Interviewer: The target is a PemK/MazF family toxin from a type II toxin-antitoxin system of Halobacteriales.

Its sequence is: MSSWDTRTYQRGDVVWSIDPFRLAGEARSIIDAGDSTEVDEGEIKTRPCLILSDNSHPFHGTQYLVVALTTTDRLISHPLEERYWARGGTPKQSYVSPWSVYSPLHSHFVPPPAQDAITDPYIGALHGWFVDRVAEETRHYLTP

The starting minibinder is: MSRPRTKRREFSVIRARGDQYGLYRLYLDDGSVVIVIMPVPLDLSEEESERFVDAMLEAFINQ

Structure prediction before any mutation:
Amino acid sequence: MSSWDTRTYQRGDVVWSIDPFRLAGEARSIIDAGDSTEVDEGEIKTRPCLILSDNSHPFHGTQYLVVALTTTDRLISHPLEERYWARGGTPKQSYVSPWSVYSPLHSHFVPPPAQDAITDPYIGALHGWFVDRVAEETRHYLTP
Amino acid sequence: MSRPRTKRREFSVIRARGDQYGLYRLYLDDGSVVIVIMPVPLDLSEEESERFVDAMLEAFINQ
């Protein structure tokens, strides 16, 4: 039992989560081949995510809406500069991908299994003004 | 035109590790793809799952 099991994460928190990209990639390959929609992922992989939903979101504390972080620089991604972090940070240069949307349950926030030294999934928090920029861009992608 | 717009979208249901997920692929007019993936209740049909995901996204858009 640890304190992170009972906390409620907030908008702007950056947290390790089960990696949604693996699910999307494998599911697309199976669907394109015309086979079953069942996916066998093997080992659980994790990825840092930025929480964009706030306390007005349905089921806040139980379910969240997030965007993924990556170490790959893309034209439309946002590099995370030191000044954007209110708390904590990542050891490698990371980028926010406003197009990589996932809605994890609280139980999906887990420390990365391959990194024994990390026992708390919490990474830190970004300043609200930067979170506002990311959220607006994500809303743009989600709005028809 | 500052930002690309969605020109088509594709919804699927996938299963992984005993859970069920709704997956949207939103194809933008610049050739890129926006991915949305969300756990959905196991007892939902594909149509019900799509409506569930739509409702959750709408809540965020109106946040």

All structures and changes in binding here are computed predictions, unconfirmed by measurement.

The first mutant of the binder has threonine in place of Ile14, serine in place of Met38 and leucine in place of Ala59. What happens?

Designer: The original residues rest against target Ala27, Ser103 and Pro58, respectively. Predicted affinity falls sharply relative to the starting design, and no reliable bound structure emerges. Trading two hydrophobic side chains for small polar ones may cost packing, though leucine could also crowd its neighbours.

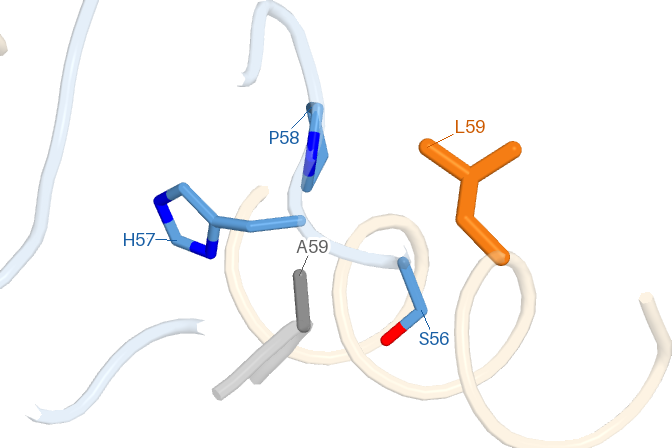
Leucine in place of Ala59, overlaid on the earlier pose near target Ser56, His57 and Pro58, with the old side chain gray, the new orange and the target blue. Throughout, dashed lines are the polar contacts of just the one model drawn; the text follows the consensus of the predictions, so the two can differ.

Interviewer: What about aspartate in place of Pro4, serine in place of Ala16 and asparagine in place of Gln63?

Designer: Pro4's backbone hydrogen-bonds to target His140, Ala16 grazes target Leu23 and Val39, and binder Gln63 bonds to the backbone of target Leu52 and Asp54. Predicted binding is much weaker, with the binder's placement uncertain. Asparagine, one carbon shorter than glutamine, may not reach that backbone, but any of the three could be responsible.

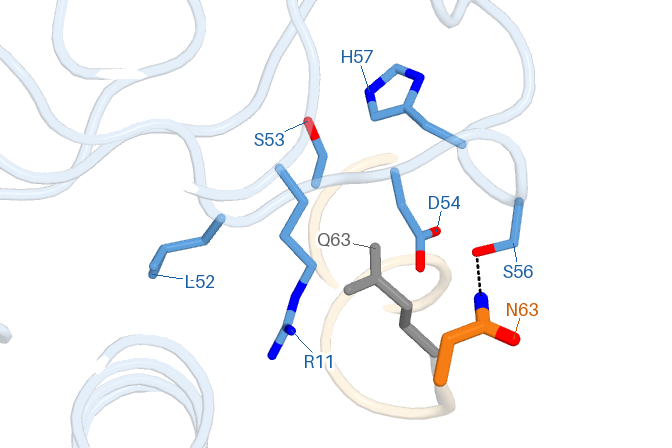
Asparagine in place of binder Gln63, beside target Leu52, Ser53 and Asp54.

Interviewer: And glutamate in place of Ile35, leucine in place of Ile61 and arginine in place of Gln63?

Designer: Ile35, on the binder's third strand, pairs backbones with target Val101. Ile61 touches target Leu142, and binder Gln63 lies along target Leu52 to Asp54. Predicted affinity falls steeply. There is no trustworthy pose to inspect, but the new charges may be hard to accommodate where the surfaces meet.

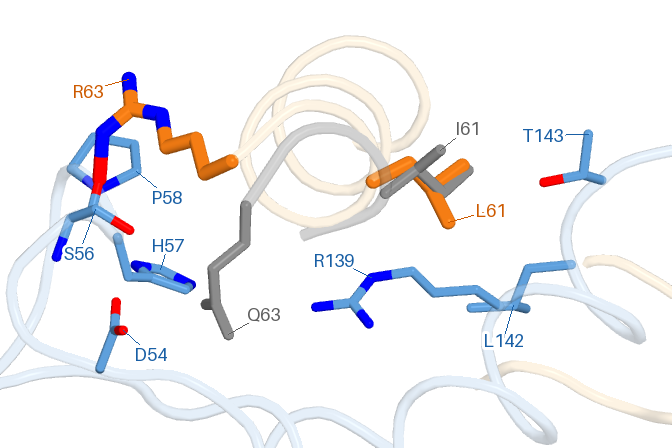
Arginine in place of binder Gln63 and leucine in place of Ile61, with target Asp54, Arg139 and Leu142.

Interviewer: How about histidine in place of Tyr21, threonine in place of Val34 and glycine in place of Met38?

Designer: Tyr21 contacts target Leu23, Val34 meets target Trp99 and Tyr141, and Met38 covers target Ser103. This mutant's predicted binding is far weaker, and its contacts are unresolved. Lost hydrophobic surface is a plausible cause, and flexible glycine may loosen the strand.

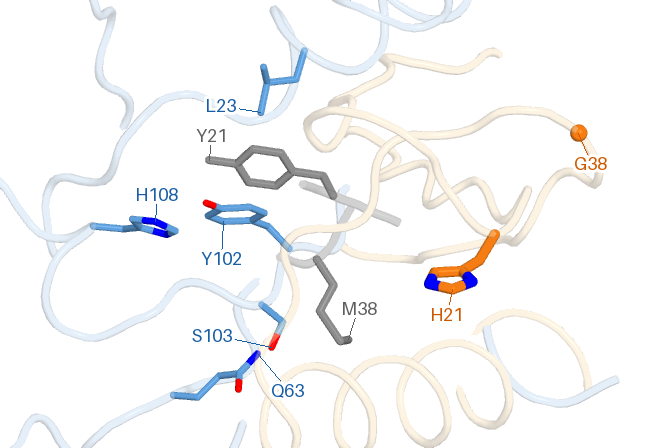
Histidine in place of Tyr21 and glycine in place of Met38, overlaid on the earlier pose near target Leu23 and Ser103.

Interviewer: What comes of leucine in place of Ile14 with alanine in place of Met56?

Designer: Ile14 touches target Ala27, while Met56 reaches from the binder's helix to target His57, Pro58, Phe59 and Gln63. Predicted affinity falls, and the modelled arrangement is unreliable. Alanine is probably too short to cover that loop, although its effect is not isolated.

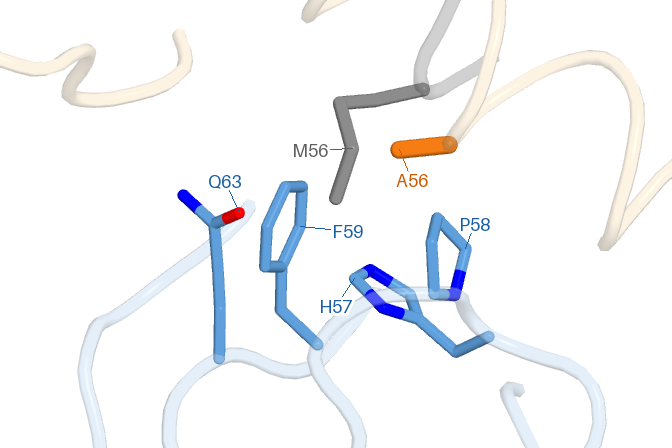
Alanine in place of Met56, facing target His57, Pro58, Phe59 and Gln63.

Interviewer: Suppose alanine in place of Met56 comes with arginine in place of Val34.

Designer: Met56 sits against that same loop, and Val34 against target Trp99 and Tyr141. Predicted binding is weaker, again without a dependable structure. Two losses sharing Ala56 suggest that methionine matters, but a long, charged arginine may also fit poorly in valine's space.

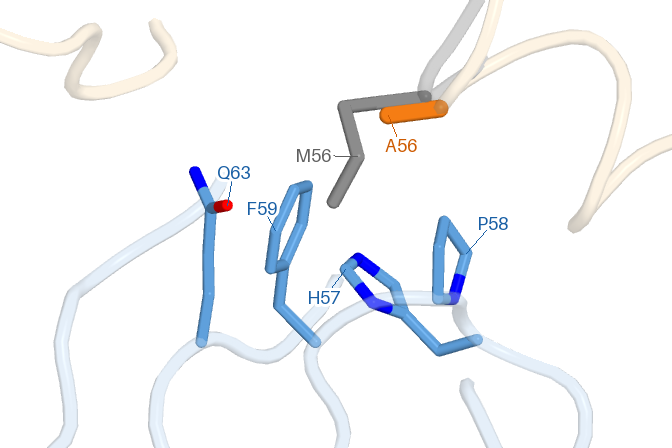
Target His57, Pro58, Phe59 and Gln63 around alanine in place of binder Met56.

Interviewer: What of glutamine in place of Glu10, methionine in place of Val36 and tryptophan in place of Phe60?

Designer: Glu10 has no lasting partner on the target, and Val36 touches target Val101. Phe60 nestles among target Leu52, Leu65, Ala135, Thr138, Arg139 and Leu142. Predicted affinity falls a long way, so the starting design is still the running best. No convincing pose appears; perhaps tryptophan overfills this largely hydrophobic pocket, or methionine crowds the paired strands.

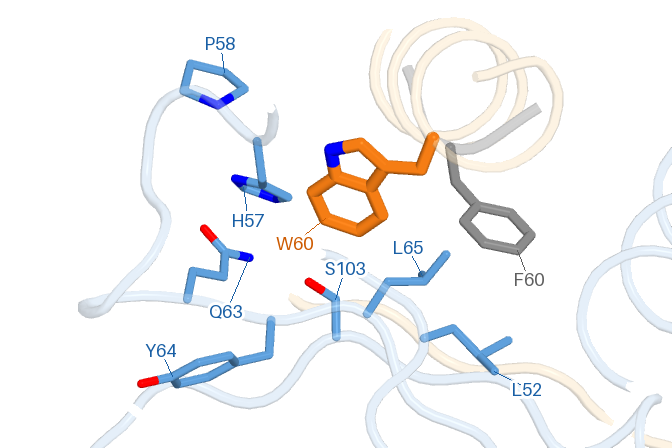
Tryptophan in place of Phe60, near target Leu52, His57 and Leu65.

Interviewer: How does phenylalanine in place of Ile14 fare with glycine in place of Arg17?

Designer: Ile14 leans on target Ala27, and Arg17 hydrogen-bonds to the backbone of target Gly42. Predicted affinity rises, making this the running best. Phe14 spreads over target Leu23, Ala24, Ala27 and Val39, while Gly17 only brushes target Val39 and Glu41. The broad ring may cover this hydrophobic patch more fully, though glycine could contribute too. The gain comes despite binder Pro4 losing its bond to target His140 and Tyr21 leaving target Leu23.

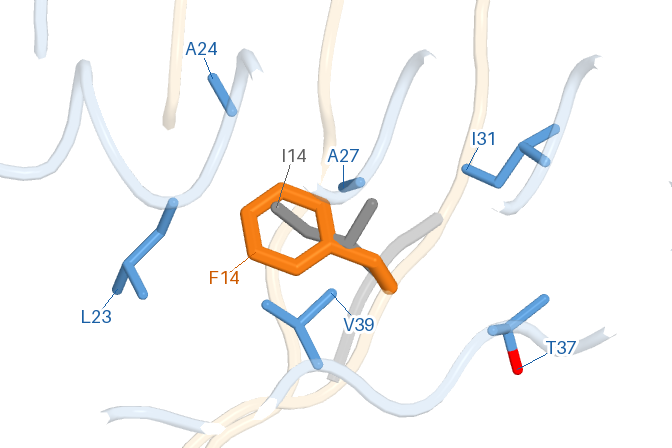
Phenylalanine in place of Ile14, among target Leu23, Ala24, Ala27 and Val39.

Interviewer: On that background, what about threonine in place of Ile37 and valine in place of Pro39?

Designer: Ile37 touches target Pro20, Phe21 and Ala24 and pairs backbones with target Ser103. Pro39 contacts target Leu105, and its backbone bonds to target Gln63. Predicted binding is much stronger, and both mutations carry forward. Binder Thr37 pairs with target Val101 and Ser103, while binder Val39 keeps proline's contacts and adds a backbone bond to Ser103. Elsewhere, binder Asp19 gains a bond to target His108. Better strand pairing is the likely reason: both new residues favor strands, and valine supplies the backbone NH that proline lacks.

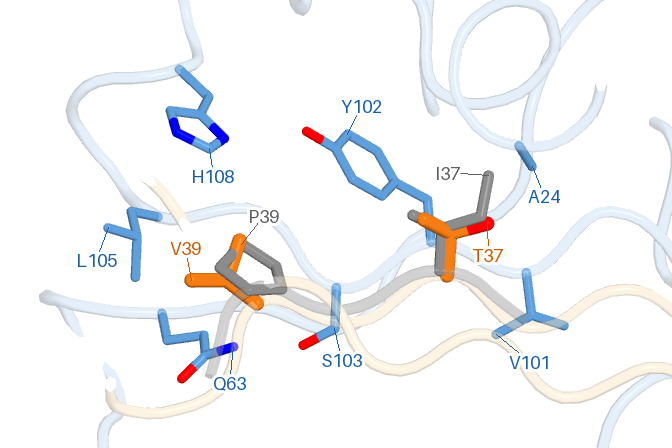
Threonine in place of Ile37 and valine in place of Pro39, along target Val101, Ser103 and Leu105.

Interviewer: And tyrosine in place of Arg3, methionine in place of Thr6 and threonine in place of Ile35?

Designer: Arg3 bonds to the backbone of target His140 and Thr143, Thr6 makes no consistent contact, and Ile35 pairs with target Trp99 and Val101. Predicted affinity rises, and all three join the running best. Tyr3 lies against target Glu137 and His140, Met6 reaches target Pro144, and Thr35 preserves the pairing. The backbones of Tyr3 and Pro4 both bond to His140. Closer packing around the target's C-terminal end may explain the gain, but no single mutation can take the credit.

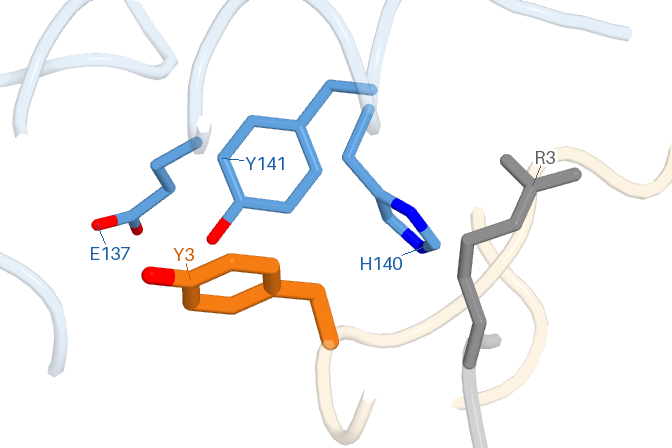
Tyrosine in place of Arg3, near target Glu137, His140 and Tyr141, with the old binder overlaid on the new pose.

Interviewer: What happens with isoleucine in place of binder Thr37 and valine in place of Ile61?

Designer: Thr37 pairs with the target strand and touches its Tyr102. Ile61 contacts target Arg139 and Leu142. Predicted binding is weaker. Ile37 regains target Pro20, Phe21 and Ala24, but Val61 scarcely reaches its neighbours, and binder Tyr3 and Pro4 lose their bonds to target His140. The added hydrophobic contact may come at the price of poorer seating elsewhere.

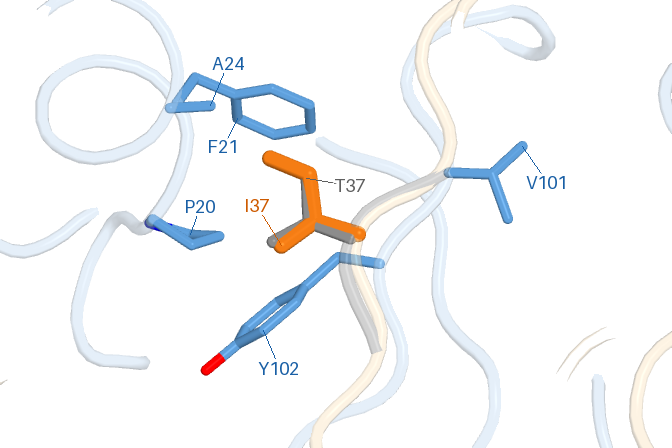
Isoleucine in place of binder Thr37, beside target Pro20, Phe21, Ala24 and Tyr102.

Interviewer: What if valine in place of Ile61 comes with arginine in place of both Ser12 and Glu50?

Designer: Ser12 skims target Ile31, Glu50 has no regular contact, and Ile61 rests on target Arg139 and Leu142. Predicted affinity is essentially unchanged, so the running best stands. Arg12 settles against Ile31, Arg50 stays free, and Val61 still meets Arg139. Valine seems tolerable here, which points toward Ile37 in the previous loss, unless the arginines mask a cost.

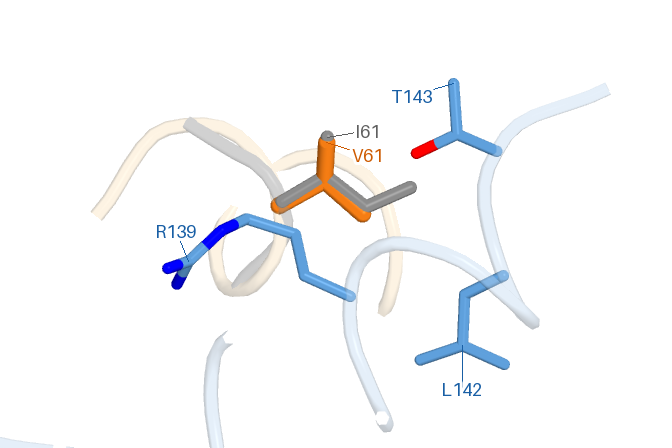
Valine in place of Ile61, near target Arg139, Leu142 and Thr143.

Interviewer: How about leucine in place of Ala16 and arginine in place of binder Thr37?

Designer: Ala16 lightly touches target Leu23, Glu38, Val39 and Glu41, while Thr37 runs alongside target Val101 to Ser103. Predicted binding stays about the same, and neither mutation is kept. Leu16 contacts target Pro20, Leu23 and Val39. Arg37 retains the pairing and forms a salt bridge with target Asp19, but approaches positively charged target Arg47. Binder Phe14 also loses target Leu23 and Ala27, so gains and losses may cancel.

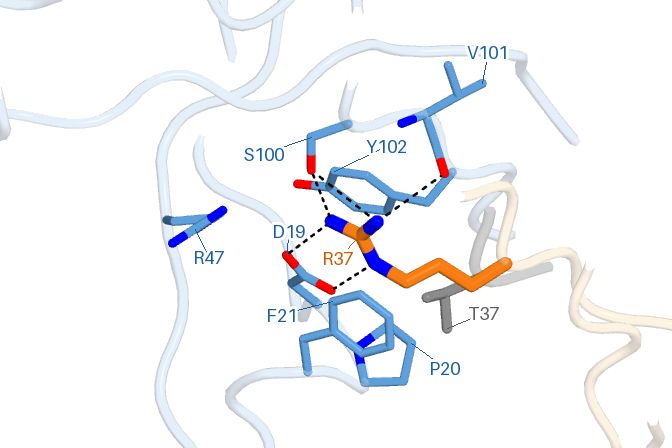
Arginine in place of binder Thr37, with target Asp19, Phe21, Arg47 and Tyr102.

Interviewer: What do arginine in place of Tyr3 and proline in place of Met56 do?

Designer: Tyr3 contacts target Glu137 and His140, and Met56 covers target His57 to Phe59 and Gln63. Predicted affinity falls sharply. Arg3 makes a salt bridge with Glu137, while Pro56 keeps the loop contacts except target Gln63. Proline may distort the binder's helix because it cannot donate a backbone hydrogen bond, although removing tyrosine could also hurt.

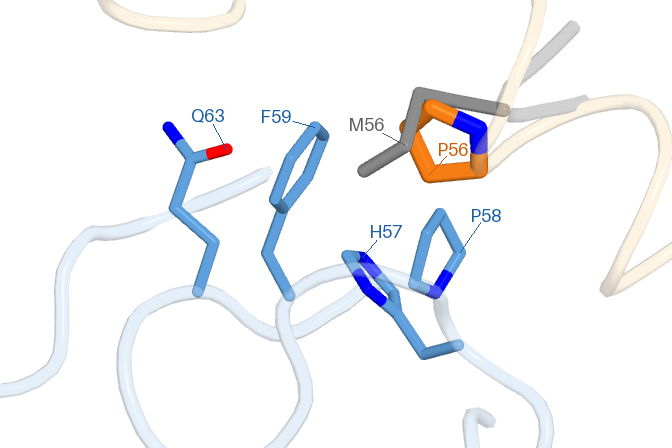
Proline in place of Met56, beside target His57, Pro58, Phe59 and Gln63.

Interviewer: And histidine in place of Leu28 with leucine in place of binder Val39?

Designer: Leu28 touches target Tyr141, and Val39 engages target Gln63, Ser103 and Leu105. Here predicted binding is far weaker. His28 bonds to the backbone of Tyr141, replacing the hydrophobic contact. Leu39 reaches target His108 but loses the pairing with Ser103, and binder Asp19 loses its bond to His108. The larger leucine may pry the strand's end away, and histidine's bond may not repay the lost packing.

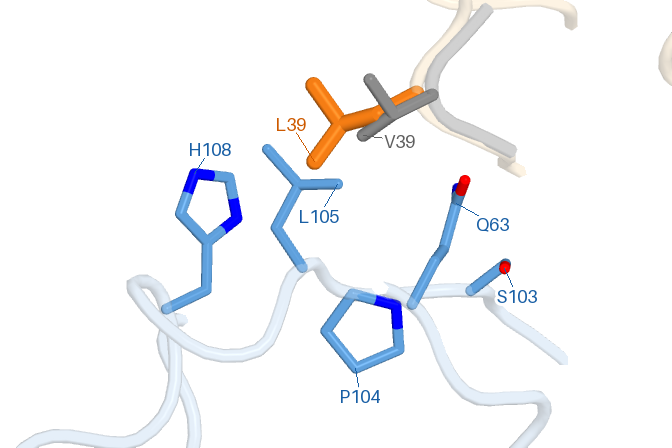
Leucine in place of binder Val39, near target Ser103, Leu105 and His108.

Interviewer: What about serine in place of Arg25 and methionine in place of Leu26?

Designer: Arg25 lies against the like-charged target Arg28 and forms a salt bridge with target Asp32. Leu26 touches target Leu142. Predicted affinity falls. Ser25 hydrogen-bonds to Arg28, but the salt bridge is gone, and Met26 only grazes target Tyr141 and Leu142. Binder Tyr3 and Pro4 also lose their bonds to target His140. These losses seem to outweigh any relief from charge repulsion.

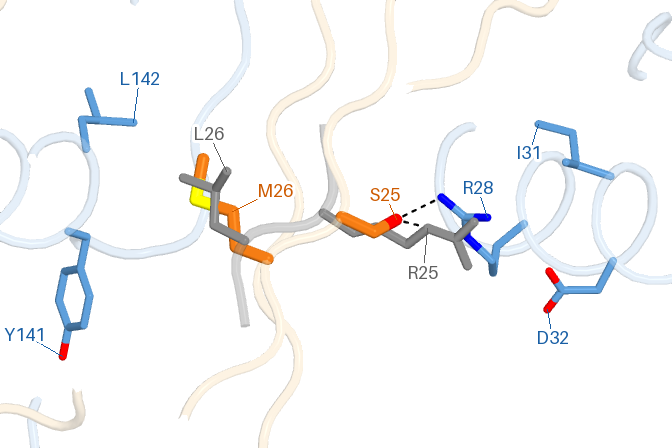
Serine in place of Arg25 and methionine in place of Leu26, with target Arg28, Asp32, Tyr141 and Leu142.

Interviewer: Which design is best overall?

Designer: The tenth mutant, whose predicted binding is far stronger than the starting design's. It carries Tyr3, Met6, Phe14, Gly17, Thr35, Thr37 and Val39.

Its sequence is: MSYPRMKRREFSVFRAGGDQYGLYRLYLDDGSVVTVTMVVPLDLSEEESERFVDAMLEAFINQ

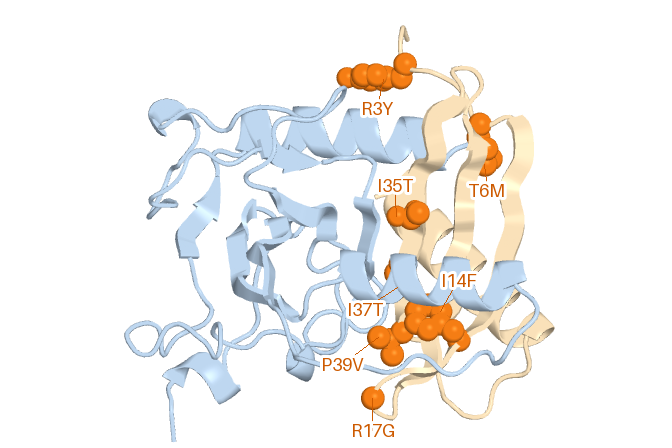
The final complex, with the target pale blue, the binder pale orange and side chains that differ from the start as orange spheres.

Interviewer: So what does this target want from a binder?

Designer: The predictions favor a strand at binder positions 35 to 39 that pairs backbones with target Trp99, Val101 and Ser103. Threonine serves at 35 and 37, and compact valine at 39. Around that strand, they favor hydrophobic side chains: Phe14 over target Leu23 and Ala27, Leu28 and Val34 against target Tyr141, Met56 along the target loop around Pro58, and Phe60 in the pocket lined by target Leu52, Leu65 and Leu142.

At the edges, they favor Tyr3 and Met6 by the target's C-terminal end, Arg25 near target Asp32, and binder Gln63 reaching the target's backbone.

Because the mutations come in groups, the warnings are inferences. The predictions discourage proline or alanine at 56, extra bulk at 39 or 60, polar residues at 28 or 34, and very small ones at 38. New contacts seem to offer little when they displace existing packing or backbone hydrogen bonds.